The surface this binder covers is built mostly from beta strands, with an exposed strand edge near the target's C terminus, hydrophobic side chains on either side of it and charged residues around the rim. It belongs to the tRNA-splicing endonuclease of Saccharolobus islandicus, and the binder is a 74-residue minibinder. All the complexes described here are models, and every outcome is predicted from them rather than measured.

Target sequence: MVKALLVGSKVLIPNVDESRYIYSNGFYGKAIGISKPKGPKDIIRPLELSLIESVYLAKKGLIKVIDKNGEVLEYEKLYEYSSKIINKFDIMYRVYEDLREKGFIVRSGVKYGADFAVYTLGPGLEHAPYVVIAVDIDEEITPHELLSFGRVSHSTRKRLVLALVDRKSESVRYIMFKWVKM

Starting binder: MAEVTDPDLTITVTRDEDTGRVVVDADGFVLRMRVPPDFEIKLEIIPSTDRPFERPEAVIVIDEARNTIEMRRV

Backbone model:
Amino acid sequence: MVKALLVGSKVLIPNVDESRYIYSNGFYGKAIGISKPKGPKDIIRPLELSLIESVYLAKKGLIKVIDKNGEVLEYEKLYEYSSKIINKFDIMYRVYEDLREKGFIVRSGVKYGADFAVYTLGPGLEHAPYVVIAVDIDEEITPHELLSFGRVSHSTRKRLVLALVDRKSESVRYIMFKWVKM
Amino acid sequence: MAEVTDPDLTITVTRDEDTGRVVVDADGFVLRMRVPPDFEIKLEIIPSTDRPFERPEAVIVIDEARNTIEMRRV
């Protein structure tokens, strides 16, 4: 079980060999100062995990998260902490977990204006074919949000997938979205 | 109202004439939206399987400029 440190809104794996192990086990995280690794061998610096990745890895028993007081923070508490500081954390985490359990590689989609970039083989081995935005089935998509989805779909030239989350059942369904024309 | 049904999935699409809202309901997973004027969007419904991004089962085309909603199997 890999030791990891909670630092604000991120989790750090300080040991480089353990960082490489976690990265190779599913392309989790980003090594500090290394923006475009071609593979696990390029992980020569400590790994930084998002809170979504950290909750998932802690739930799977791959990492042990240590808080600022030096105490172990179980994944349920890390989840609670994360949900207080990240907007829409609940629905994003449901989608993340669902896709990971289905065998996809799931990374941040922020540079595409989306929640996730999704791979079958991994970064450095392919360009991500899909970007994903999590949507609560109980909420209405505003015209502004639809315009944003259109921009994401056009500007990235990737397939945009809306992940519809039912918070009550914690279930997810997927719809591909394409802005055809005006 | 448009509907596509298969053994594993029922899809309905409705438009509220009063508000212009479009509701897509795929077995209780609902997408509620107002499509801007002159917008045309295409939704591809993916079956709930281990491989959610492969081979959509249905296509929904919403064309607000022509006030049409079309739905068909793929």
């Amino acid at each position: 079980m890999v030791k990891a440190l909670l630092v604000g809104s991120k989790v750090l794996i300080p040991n480089v060999d353990e960082s490489r192990y976690i990265y190779s086990n599913g392309f989790y995280g980003k090594a500090i100062g290394i923006s475009k690794p071609k593979g696990p061998k390029d992980i020569i610096r400590p790994l930084e995990l998002s809170l979504i990745e950290s909750v998932y890895l802690a739930k799977k028993g791959l990492i042990k998260v240590i808080d600022k007081n030096g105490e172990v923070l179980e994944y349920e508490k890390l989840y609670e902490y994360s949900s207080k500081i990240i907007n829409k954390f609940d629905i994003m985490y449901r989608v993340y977990e669902d896709l990971r359990e289905k065998g996809f590689i799931v990374r941040s989609g922020v540079k595409y204006g989306a929640d996730f970039a999704v791979y079958t083989l991994g970064p450095g081995l392919e360009h991500a074919p899909y970007v994903v935005i999590a949507v609560d089935i109980d909420e209405e998509i505003t015209p502004h949000e639809l315009l944003s989805f259109g921009r994401v779909s056009h500007s990235t030239r990737k397939r945009l997938v809306l992940a519809l989350v039912d918070r009550k059942s914690e279930s997810v369904r997927y719809i591909m979205f394409k802005w055809v024309k005006m | 109202m448009a509907e596509v049904t298969d053994p594993d999935l029922t899809i309905t699409v409705t438009r509220d004439e009063d508000t212009g809202r479009v509701v897509v309901d795929a077995d209780g997973f609902v997408l509620r939206m107002r499509v801007p004027p002159d917008f045309e969007i295409k939704l591809e419904i993916i079956p709930s399987t281990d491989r959610p991004f492969e081979r959509p089962e249905a296509v929904i085309v919403i064309d607000e400029a022509r006030n049409t909603i079309e739905m068909r199997r793929v």

The binder's fifth strand, positions 40 to 46, pairs through backbone hydrogen bonds with the target stretch from Y174 to K181. Its fourth strand, positions 29 to 34, lies against target residues including I141, L146 and L164, while a loop carrying F53 reaches target F104 and Y130. Each variant is made from the best design so far, called the parent, and compared with it.

The first variant changes F to A at position 29, and computed binding goes down sharply. In the parent, this ring rests against target L164, D166, S171, V172 and R173. Alanine keeps only a methyl group, and the variant cannot be placed on the target with confidence. The starting design may depend on the ring to settle into position, though there are no reliable new contacts to examine. F29 stays.

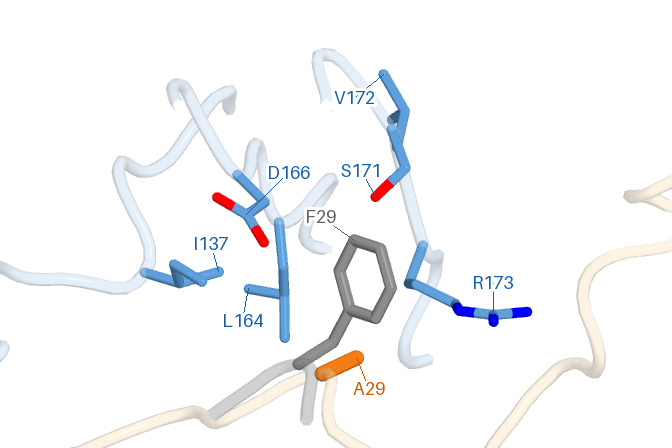
F to A at binder position 29 near target L164, D166 and R173, with the old side chain gray, the new one orange and target residues blue. Here and below, any dashes link polar atoms that lie close in one sampled model; a bond that most other predictions lack is treated as absent in the text.

Next door, V to F at position 30 makes the modelled interaction much weaker. The valine only grazes target I137 and L164, and with phenylalanine no dependable arrangement of the complex emerges. Neighboring side chains on a strand point in opposite directions, so this site has different surroundings from position 29 and may lack room for a ring. The valine is kept.

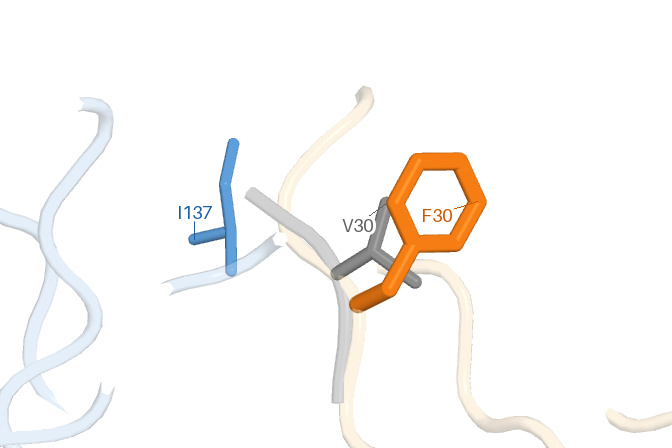
V to F at binder position 30, beside target I137.

Three mutations come together in the next variant: F to A at position 39, K to Q at position 42 and E to D at position 44. Computed binding goes up by a large margin. On the pairing strand, Q42 and D44 keep their backbone hydrogen bonds, while Q42 now lies against target K178, and D44 touches target M176 and forms a salt bridge with K178. Removing a positive charge beside that lysine plausibly makes the approach easier. In the loop, A39 gives up target L147 and M182 but still meets W179, which binder P36 now reaches too. No mutation can be credited alone, and all three pass into the new parent.

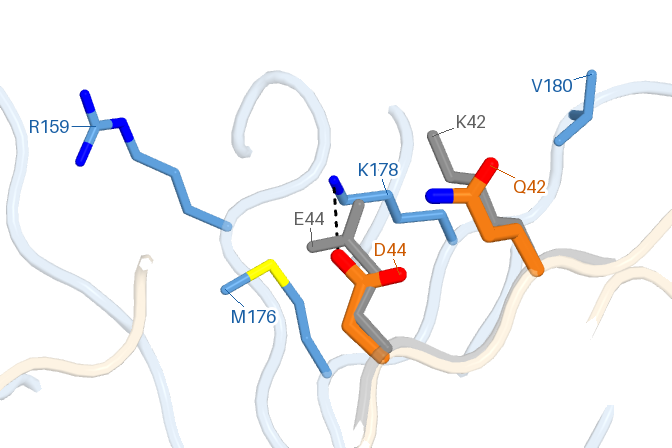
E to D at binder position 44 and K to Q at position 42, with target M176, K178 and V180.

Combining T to D at position 19, F to E at position 29 and E to V at position 40 leaves computed binding about where it was. Position 19 has no lasting contact with the target in either form. E29 hydrogen bonds to target S171 and touches R173, but loses the ring's contact with L164 and sits near the like charge of D166. V40 holds target V180 and K181 as glutamate did, backbone bonds included. Elsewhere, binder A26 gains a hydrogen bond to target R173, and binder F53 loses target Y174. Gains and losses may cancel, and the parent is retained.

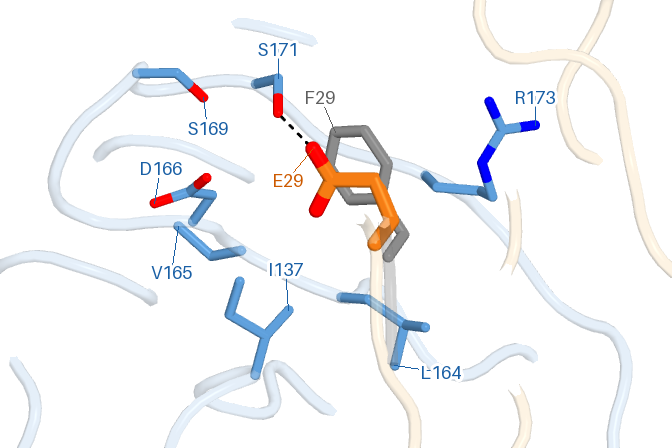
F to E at binder position 29, among target L164, D166, S171 and R173.

On its own, Q to E at position 42 is expected to help slightly. Glutamate is nearly the same shape as glutamine and preserves both the backbone bond and the packing with target K178. Its negative charge adds a salt bridge to that lysine, the likely source of the small gain. E42 is carried forward.

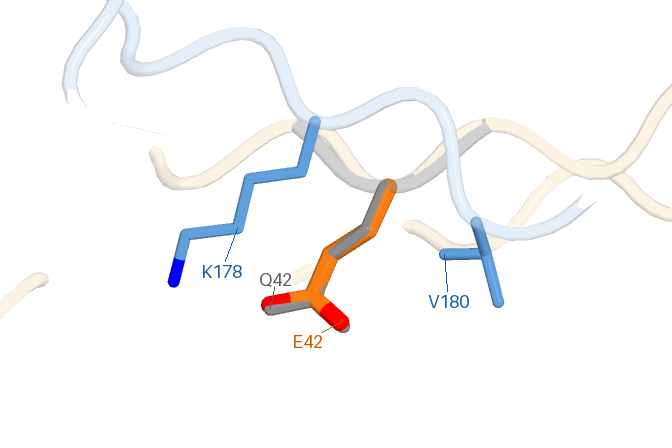
Q to E at binder position 42, next to target K178 and V180.

With R to I at position 15, I to V at position 45 and S to P at position 48, the modelled interaction gets stronger. Neither residue at position 15 makes a steady target contact, and V45 rests on target I175 just as isoleucine did. P48 sits against target R173, which serine only brushed. Binder A26 also gains a backbone hydrogen bond to R173, and binder R34 gains one to target I141 along with packing against E140. Proline restricts the backbone and may steady its loop, but its share cannot be separated from the others. All three mutations join the parent.

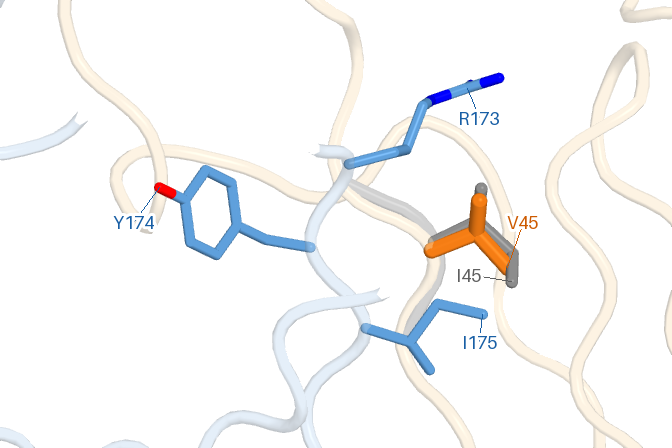
I to V at binder position 45, with target R173, Y174 and I175.

Another variant carries F to Y at position 29, R to Y at position 32 and D to W at position 44. Together they are expected to hurt. The binder shifts on the target, and Y29 moves away from target D166 and R173 toward V135, I137, E139 and I141. Y32 touches target P143 but lacks the hydrogen bonds that R32 made to the backbone of target I137 and I141. W44 maintains the strand pairing but cannot form a salt bridge with target K178. New contacts from binder D6 and L9 apparently do not make up for these lost polar links, and the variant is set aside.

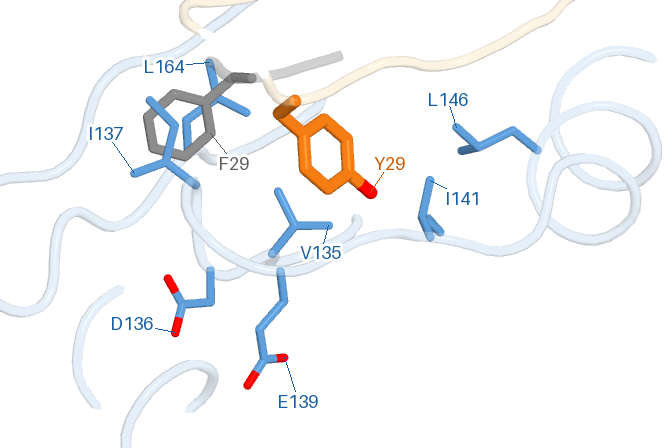
F to Y at binder position 29, with the old binder laid onto the new pose near target V135, I137, E139, I141 and L164.

Computed binding holds roughly level after F to L at position 29, D to E at position 44 and E to D at position 57. L29 covers much of the ring's patch, exchanging target L164 for I137. Both acidic swaps preserve their salt bridges, E44 with target K178 and D57 with target R173, although binder E42 loses its own bridge to K178. The chemistry is broadly conserved, which fits the outcome, and the parent stays.

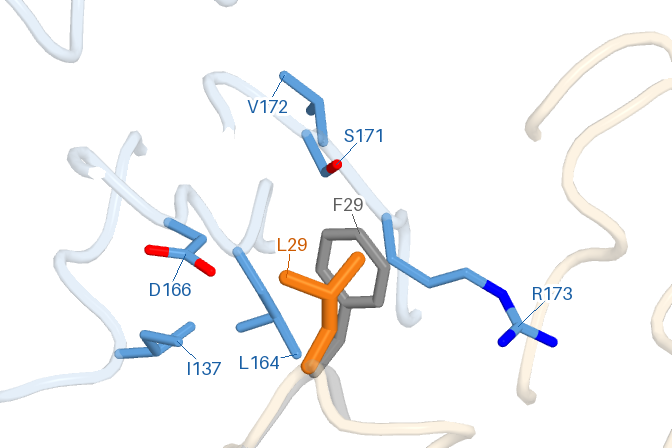
F to L at binder position 29, with target I137, D166, S171, V172 and R173.

When F to L at position 29 is made alone, computed binding goes down. Here leucine reaches only L164 and R173 of the target patch. Binder L31 trades target I141 for I175, while binder V45 and F53 lose target I175 and L99, respectively. The same leucine was tolerated alongside the two acidic swaps, so its effect seems to depend on how the rest of the interface settles. The parent keeps F29.

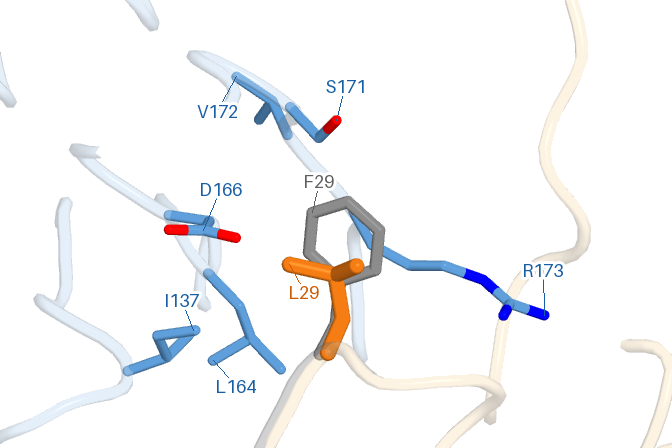
F to L at binder position 29 as a single mutation, near target L164, D166 and R173.

Changing D to E at position 38 makes little difference to the modelled interaction. This loop residue skims target K181, and the longer glutamate merely skims M182 as well. Farther away, binder T49 gains a backbone hydrogen bond to target K102, while binder R34 loses contacts around target I141. Position 38 appears peripheral, and the mutation is not kept.

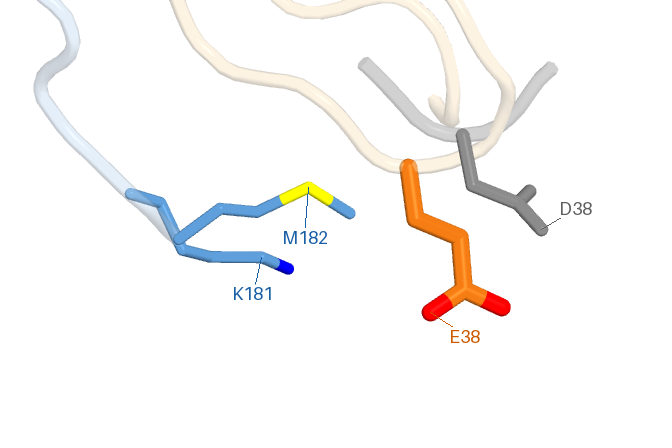
D to E at binder position 38, beside target K181 and M182.

The next variant combines E to L at position 40, R to Q at position 51 and P to I at position 52, and the modelled interaction gets weaker. L40 keeps the backbone bond to target V180 but loses the one to K181. Where R51 lay against target F104, Q51 and I52 make only glancing contact. Binder F29 also slips off target L164 and D166, and binder L31 off target I141. Loosening in several places may explain the decline, but it cannot be assigned to one mutation. None is carried forward.

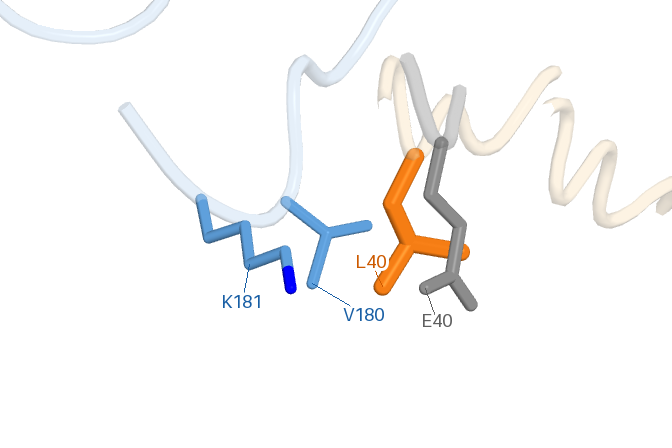
E to L at binder position 40, with target V180 and K181.

F to A at position 29 now returns on the current parent, and computed binding is essentially unchanged. Alanine touches only target R173, and binder L31 and M33 both lose target I141, so the contacts do not explain this tolerance, or why alanine fares better than leucine. Perhaps the mutations acquired since the start make the binder less reliant on the ring. An outcome on one parent need not transfer to another. With no gain, F29 remains.

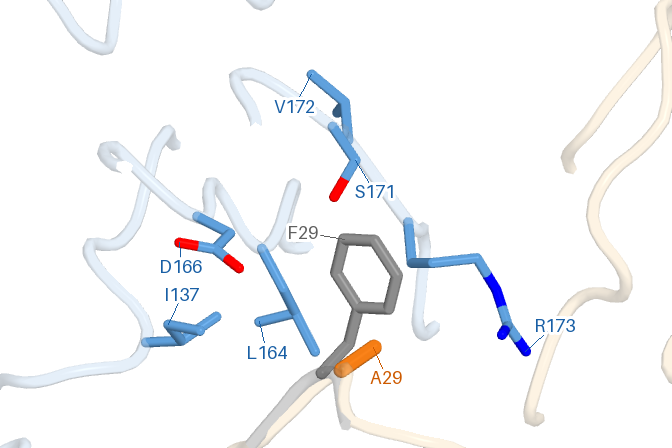
F to A at binder position 29 on the current parent, near target L164, S171 and R173.

At the end of the pairing strand, I to F at position 46 is expected to help. The backbone hydrogen bonds to target R173 and Y174 persist, and the side chain now spans both Y174 and M176, where the parent's isoleucine met only Y174. These two target residues project from the same face of their strand, and an aromatic ring suits both tyrosine and methionine as a partner. That broader packing plausibly outweighs the contacts binder R34 loses with target E140, I141 and P143. This variant becomes the parent.

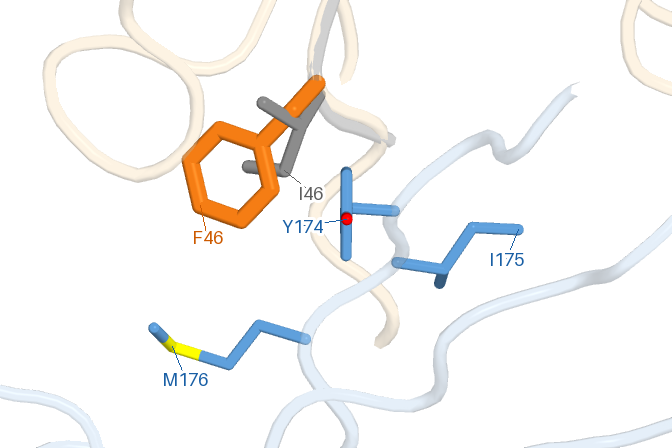
I to F at binder position 46, with target Y174, I175 and M176.

A variant with F to A at position 29, E to D at position 40 and E to R at position 42 shows no clear change in computed binding. A29 again touches only target R173, and D40 and R42 preserve the strand's backbone bonds. R42 puts a positive charge beside target K178, and the salt bridges from binder positions 42 and 44 both disappear. That looks unfavorable, and the contacts do not fully account for the level outcome, though new packing by binder L31, R32 and R34 may compensate. The parent is unchanged.

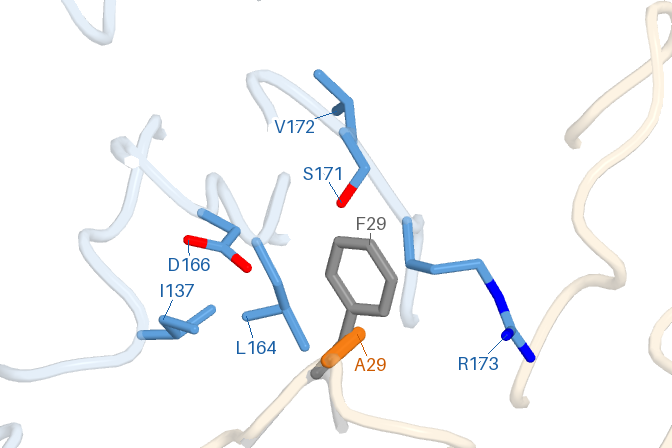
F to A at binder position 29 in the combined variant, among target I137, L164, D166 and R173.

After F to W at position 53, the modelled interaction is about as strong as before. Phenylalanine already sits among target L99, F104, Y130, V161 and Y174, and tryptophan extends to V118 and V132 as well. Meanwhile, the salt bridge with target E140 passes from binder R21 to R34. This hydrophobic pocket seems to accept either ring, and touching more residues brings no evident benefit. F53 is retained.

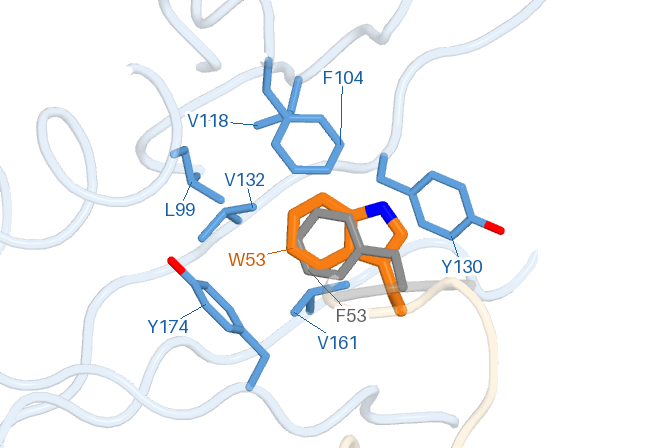
F to W at binder position 53, surrounded by target L99, F104, V118, Y130, V132, V161 and Y174.

The best design overall is the parent that acquired F46, and its computed binding is far stronger than that of the start. It carries R to I at position 15, F to A at position 39, K to E at position 42, E to D at position 44, I to V at position 45, I to F at position 46 and S to P at position 48.

Final binder: MAEVTDPDLTITVTIDEDTGRVVVDADGFVLRMRVPPDAEIELDVFPPTDRPFERPEAVIVIDEARNTIEMRRV

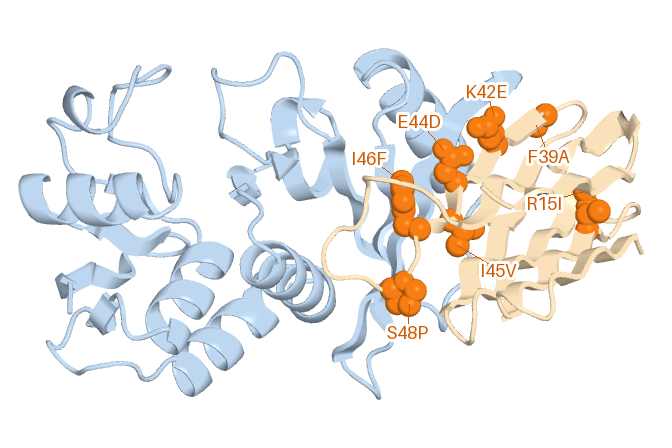
The whole final complex, with the target pale blue, the binder pale orange and the side chains that differ from the start as orange spheres.

Against this target, the predictions favor a binder strand at positions 40 to 46 that pairs with the exposed edge from Y174 to K181. Along it, hydrophobic side chains at binder positions 41, 43 and 45 cover target I175 and F177, and an aromatic ring at 46 spans target Y174 and M176. Acidic residues at 42 and 44 suit target K178, though the isolated benefit of the charge at 42 is slight. Alanine at 39 and proline at 48 belong to favorable combinations, with their individual effects unresolved.

Around that strand, the favored models place binder L31 and M33 on the hydrophobic surface near target I141, keep binder R32 hydrogen bonded to the target backbone, pair an acid at 57 with target R173, and seat a large aromatic residue at 53 beside target F104 and Y130. Phenylalanine is the safest choice at 29, although the improved parents tolerate alanine. The predictions argue against phenylalanine at 30 and leucine alone at 29, and against the combinations that put new aromatic residues at 29, 32 and 44 or replace E40, R51 and P52 together.